# Nanobody recognition of a thiamine diphosphokinase

The target was thiamine diphosphokinase from Rhodobacterales.

Target sequence: MNAEIVHCEGGVTLLGGGIAAPADVANSLTIAPVLVAADGGADRALALGLMPAAVIGDMDSLSAAGRAALAGRLHPVAEQDSTDFGKCLRLVAARFYLCLGFTGLRLDHTLAALTELTTRPGQIVILIAEDEVIFRAPPRLALDLPLGTRLSLHPMGPASGRSTGLRWPIDGLAFAPESRTGTSNAVTGPVTLEIDGPMLVLLPKDQLSPVLHALLPPDVRGE

Starting nanobody, numbered sequentially along the chain: EVQLLESGGGLVQPGGSLRLSCAASGFTFSSPAMSWVRQAPGKGPEWVSGIAGFMNFKYYADSVKGRFTISRDNSKNTLYLQMNSLRAEDTAVYYCARVIPGLPPDEVDYRGQGTLVTVSS

This is the structural model for those sequences.
């Protein structure tokens, strides 16, 4: 296993080749200003006038112009059994990861990205999709969200837990991908979740700030 | 025209404190990440601390963590570095810098002329 390619003292923005609105990329960079591109995301970064600190992947989706512009920042990874997203999470060290362009086009790539969220419980990884932010629930989570906010839970394996502040409590329910695959819920007060097992939380994209406050330690958040 | 003007450096004994200021103009101060970079005599630049534009997320090099505090006052377009428990190895010229979006925080698109901090008994 190679040494880490990028070491960031704070957050990192990861950009892939899937769907990512330019405004979302710009917003992510105001939060996590270091940019790492996964393969085809590099041409997108350049088209936005951005220079990524590193490009990770097999480079098969990168244009000749992109290769020339990013010489010295390309990090080919020969391994064929992992996704470019997984390679980025393994090779980039950061306090948290804001990840765009890993969902939306091919469904198999979207499913793989969701799987990656569950395989690294020691990392704080947030996918920013077209309309939602998605992350793995930590064992305990408290969220302060507007009343009526949609909050969805989706198991990536056997999962269970307890909740407060939701219209339909999850207490006593057994979740699994092959049975109870998820629930769309609504916020009725201060939310707490206690989760056992790999559970994804999906929230409207405009709730990124509360999510960061809930997931990040105080020393990263400032104040 | 972008301008960054550092101040607050000086001579201080080990264990002492200084507060550096950086007055910024020529750009929307609240938007970009900002950092402090230092350069000791005979050495290359070393990133010290950064602050993000959004939510004021603060980052520190291991060598200063727990001793230095970065902050910003957007109403005054001013970046600060509070330096406590200063050590001889903190002796350097300190530069205020605007970070290039996408690149690591020590790769900057503009920095000021710096302010000298000398820690000596």

All structures and binding outcomes here are predictions, with no measurements behind them.

## The CDR2 and CDR3 loops

The first variant combined K58L with G102L and was predicted to bind worse than the starting design. The binder's Lys58 had rested against target Gly222, while its Gly102 had formed backbone hydrogen bonds with target Pro33, Leu35 and Ala53. The variant could not be placed reliably on the target. A side chain at position 102 may obstruct so close a backbone approach, although either mutation could have been responsible.

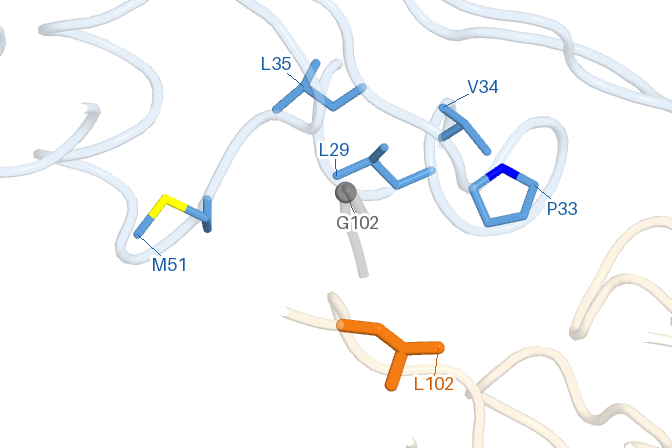
G102L laid onto the earlier pose near target Pro33, Val34 and Leu35, with the old side chain gray, the new one orange and target residues blue. In every panel, a dashed line is a polar contact in that particular model; only those that persist from model to model count as bonds in the text.

For P105K, the predicted effect was negative. The binder's Pro105 had only grazed target Val34, and no dependable pose emerged with lysine. Proline restricts the backbone, so its value may have lain in shaping CDR3.

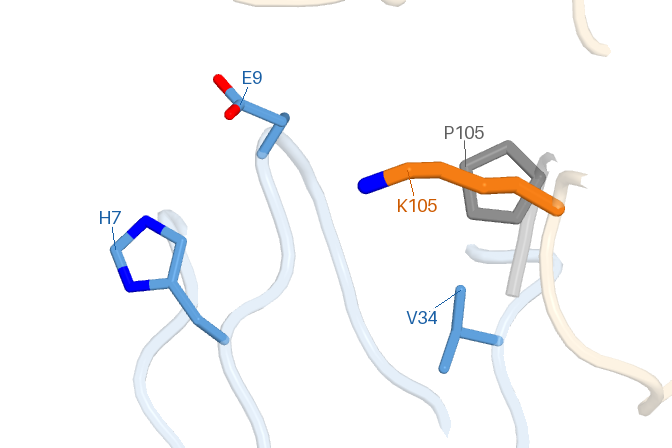
P105K with target His7, Glu9 and Val34.

Pairing F54Y with G102L gave worse predicted binding. The binder's Phe54 had touched target Thr30, Ile31 and Ser209 and shared a backbone hydrogen bond with Thr30; the variant's placement was uncertain. G102L was common to this variant and the first, which cast suspicion on it without isolating it.

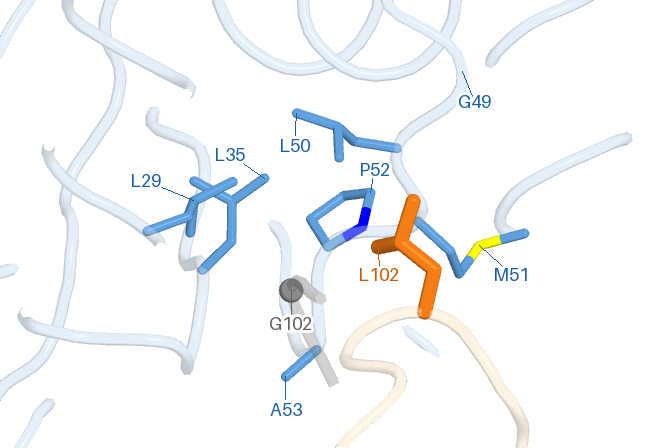
G102L laid onto the earlier pose near target Leu35, Met51 and Ala53.

## The aromatic side chains of CDR2

Y59F had a positive predicted effect, and this variant became the best design so far. The binder's Tyr59 had lain against target Glu9 and Gly10 and hydrogen-bonded to the backbone of Ile31. Phenylalanine gave up that bond, kept the other contacts and also reached target Arg95, Phe96 and Val220. Without its hydroxyl, the ring apparently settled against a broader, partly nonpolar surface.

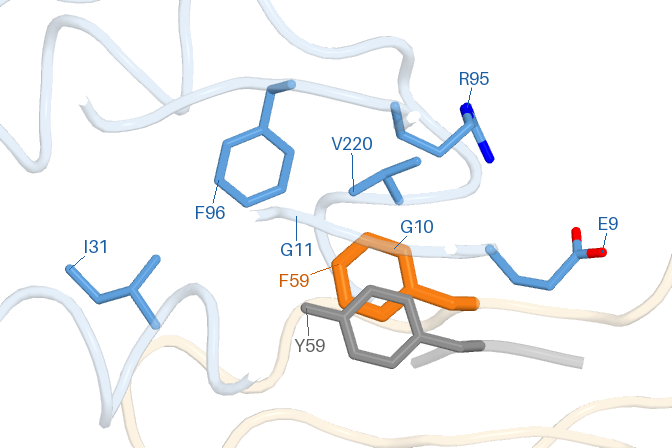
Y59F among target Glu9, Gly10, Ile31, Arg95, Phe96 and Val220.

Adding F57V gave a variant predicted to bind worse. The binder's Phe57 had spanned target Ile31, Phe96, Leu212, Leu216, Val220 and Arg221, of which valine reached only Phe96. Valine was probably too short to cover this largely hydrophobic patch. Among other shifts, binder Lys58 lost a backbone hydrogen bond to target Val220, and binder Lys65 gained a salt bridge with target Glu9.

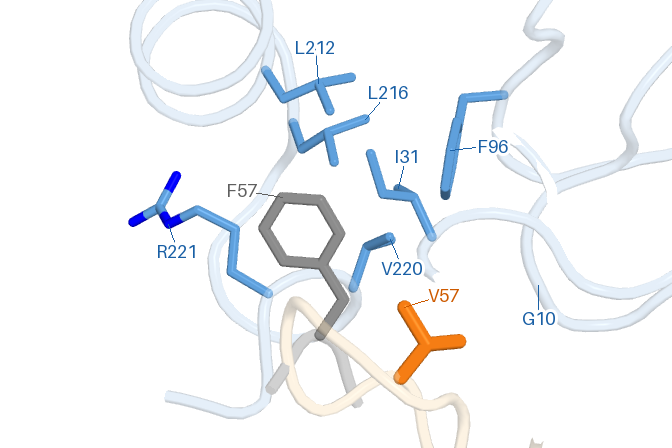
F57V with target Ile31, Phe96, Leu212, Leu216 and Val220.

With F57W, the predicted effect was strongly negative. The broad contact of the binder's Phe57 gave way to a complex with no trustworthy pose. Taken with the valine result, this suggested a site that suited a phenyl ring but could not readily house the larger indole.

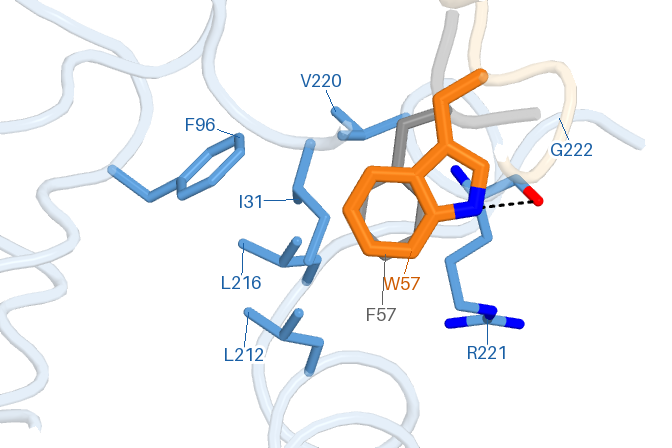
F57W with target Ile31, Phe96, Leu212, Leu216 and Arg221.

The variant carrying F54S and F59Y was predicted to bind better and became the best design so far. Binder Ser54 kept the backbone hydrogen bond to target Thr30 and replaced the ring's contacts at Thr30 and Ile31 with further hydrogen bonds to the threonine's backbone and side chain. The restored binder Tyr59 touched only target Glu9 and Gly10, while binder Leu103 gained contact with target Ala53 and Arg73.

This variant differed from the start by F54S alone, yet outranked a design that had already surpassed the start. That pointed to serine, whose small hydroxyl-bearing side chain plausibly suited the polar groups of target Thr30.

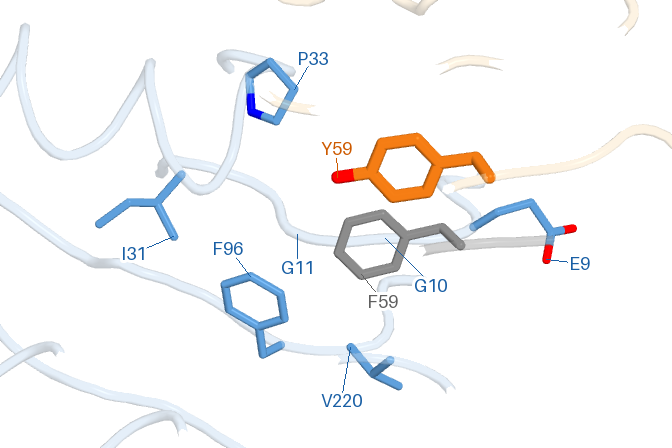
F59Y with target Glu9, Gly10, Ile31, Pro33 and Phe96.

## CDR3 and the surface around target Pro33

E107D left predicted binding about the same and was not kept. The binder's Glu107 had formed a salt bridge with target Arg73, whereas the shorter aspartate found no lasting partner. The bridge therefore seemed to contribute little, as is common for ion pairs exposed to water.

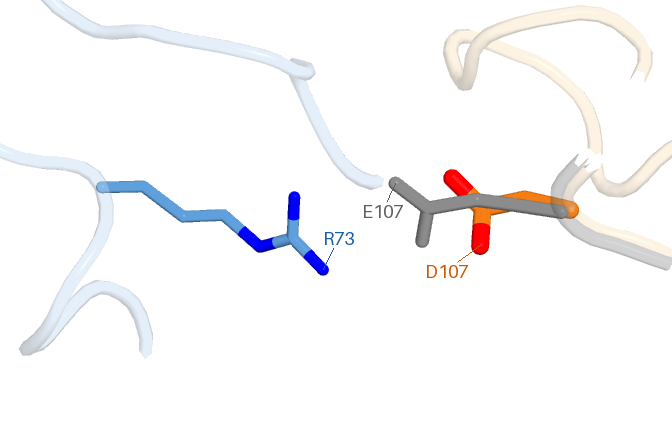
E107D with target Arg73.

Together, A52L and G102Y were predicted to make binding far worse. Binder Ala52 had sat at the edge of target Thr30, Ile31 and Pro33, and binder Gly102 had hydrogen-bonded to the backbone of target Pro33 and Leu35. With both enlarged, no convincing pose remained. Crowding at either site could explain this, and it fitted the earlier variants that replaced Gly102.

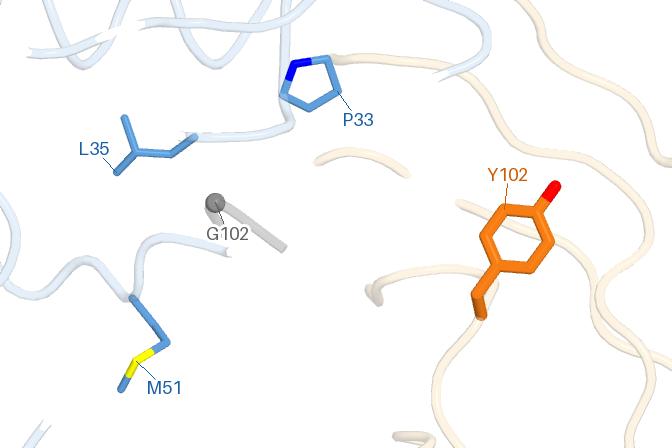
G102Y laid onto the earlier pose near target Pro33, Leu35 and Met51.

The Y59L variant was predicted to bind far worse. The binder's Tyr59 had covered target Glu9 and Gly10, and the leucine variant could not be positioned with any certainty. Since both tyrosine and phenylalanine had served here, a flat aromatic face seemed to matter more than hydrophobicity alone.

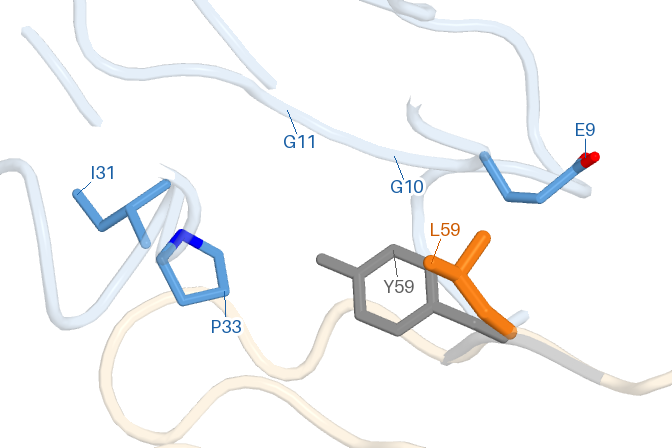
Y59L laid onto the earlier pose near target Glu9, Gly10 and Pro33.

For L103V, the predicted effect was large and negative. The binder's Leu103 had nestled against target Met51, Ala53 and Arg73, and valine left the pose unresolved. Being shorter and branched nearer the backbone, valine may have fallen short of this surface or distorted the loop.

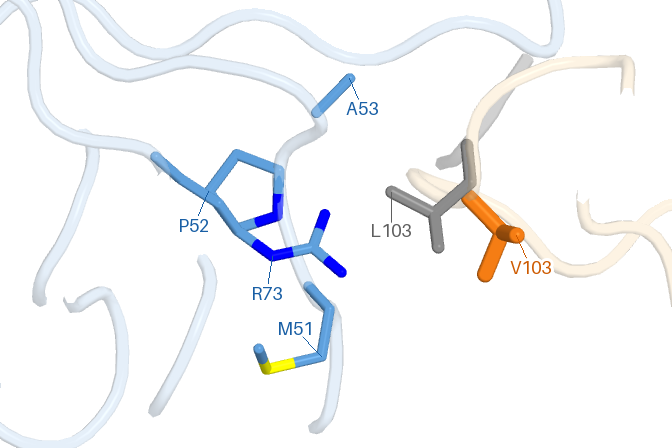
L103V with target Met51, Pro52, Ala53 and Arg73.

## CDR2 and the target's helices

N56F was predicted to improve binding and was carried forward. Both asparagine and phenylalanine merely brushed target Arg221 and Gly222, so the local contacts did not explain the gain. Farther away, binder Pro101 gained a backbone hydrogen bond with target Met51, and binder Gly102 lost its bond with target Pro33.

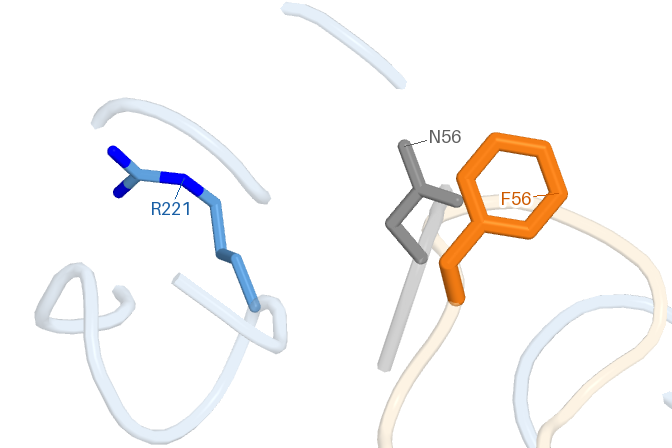
N56F with target Arg221.

With M55G, the predicted effect was positive, giving a new best design so far. The binder's Met55 had contacted target Ile31, Leu212 and His213, whereas glycine only skimmed Thr30. Its neighbours, however, rearranged. Binder Phe56 moved onto target Ile31, Phe96 and Leu212, the patch once held by binder Phe57, which now lay against target Glu9, Gly10 and Val220. Glycine probably supplied the room or backbone freedom for this arrangement, so giving up one side chain's contacts may have benefited the loop as a whole.

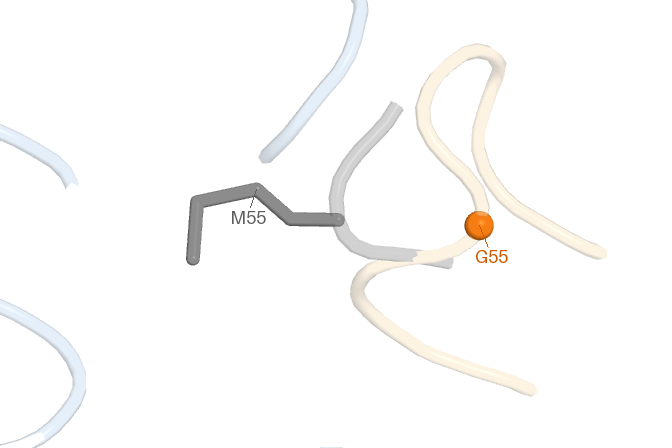
M55G, with the old binder laid onto the new pose and no target residue close enough to be drawn.

Combining F57H with Y59E led to worse predicted binding. Binder His57 kept contact with target Gly10 and hydrogen-bonded to the backbone of Val220, but lost the phenyl ring's packing against Glu9 and Val220. At binder position 59, tyrosine had leaned on target Pro33, while glutamate lay against target Glu9. Reduced aromatic packing and the meeting of two acids were both plausible costs, and the variant did not separate them.

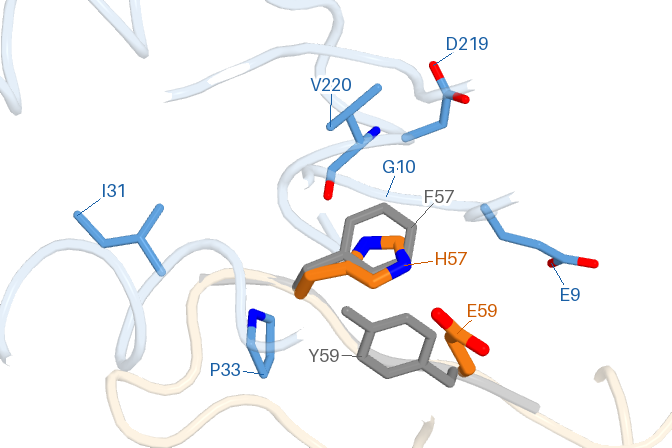
F57H and Y59E with target Glu9, Gly10, Pro33 and Val220.

A33M with F56Y had a negative predicted effect. Binder residue 33 touched target Pro33 as either alanine or methionine. Binder Phe56 had covered target Ile31, Phe96, Leu212, Leu216 and Arg221, but tyrosine retained only Ile31 and added a backbone hydrogen bond with target Gly222. The hydroxyl may have been costly to bury in the hydrophobic patch, though methionine could also have contributed.

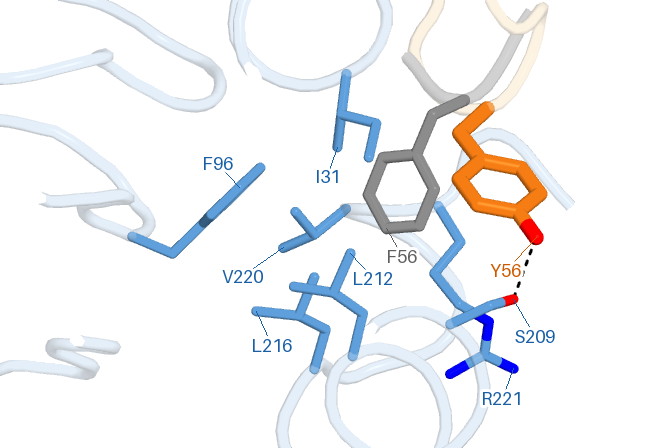
F56Y with target Ile31, Phe96, Leu212, Leu216 and Arg221.

K58N made no appreciable difference to predicted binding and was not retained. Lysine and asparagine each made only glancing contact with target Gly222, consistent with a peripheral position.

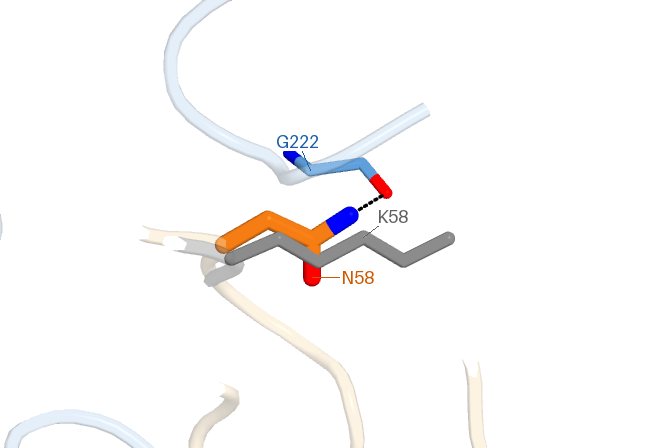
K58N with target Gly222.

The S54I variant was predicted to bind far worse. Isoleucine preserved the backbone-to-backbone bond with target Thr30 and added contact with Ile31, but could not make serine's side-chain hydrogen bond. Binder Phe56 also lost contact with target Phe96 and Leu216. The branched side chain may thus have both removed a polar anchor and unseated the nearby ring.

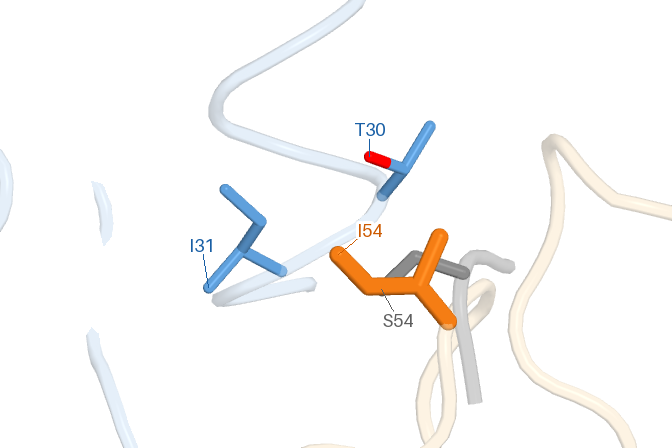
S54I with target Thr30 and Ile31.

## The interface as a whole

The best design overall carried F54S, M55G and N56F, with position 59 back at tyrosine. It was predicted to bind far better than the start, and its interface was modelled with confidence.

Final sequence: EVQLLESGGGLVQPGGSLRLSCAASGFTFSSPAMSWVRQAPGKGPEWVSGIAGSGFFKYYADSVKGRFTISRDNSKNTLYLQMNSLRAEDTAVYYCARVIPGLPPDEVDYRGQGTLVTVSS

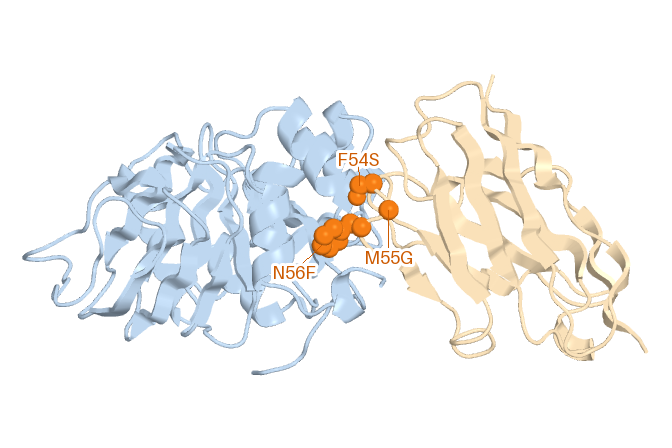
The final complex, with the target pale blue, the binder pale orange and the side chains that differ from the start as orange spheres.

In CDR2, the predictions favored a small hydrogen-bonding serine at binder position 54 against target Thr30, glycine at 55, and phenylalanine at 56 over the hydrophobic patch of target Ile31, Phe96, Leu212 and Leu216. They also favored phenylalanine at 57, beside target Glu9, Gly10 and Val220, and an aromatic ring at 59. In CDR3, they favored keeping Pro101 and Gly102 for backbone hydrogen bonds, Leu103 for its reach to target Met51, Ala53 and Arg73, and Pro105, probably for loop shape. Binder positions 58 and 107 tolerated asparagine and aspartate, respectively.

On the binder, the predictions argued against isoleucine at 54, valine or tryptophan at 57, leucine at 59, valine at 103 and lysine at 105. Bulk at 52 or 102 and more polar replacements for the rings at 56, 57 and 59 also looked unfavorable, although that evidence came only from paired mutations.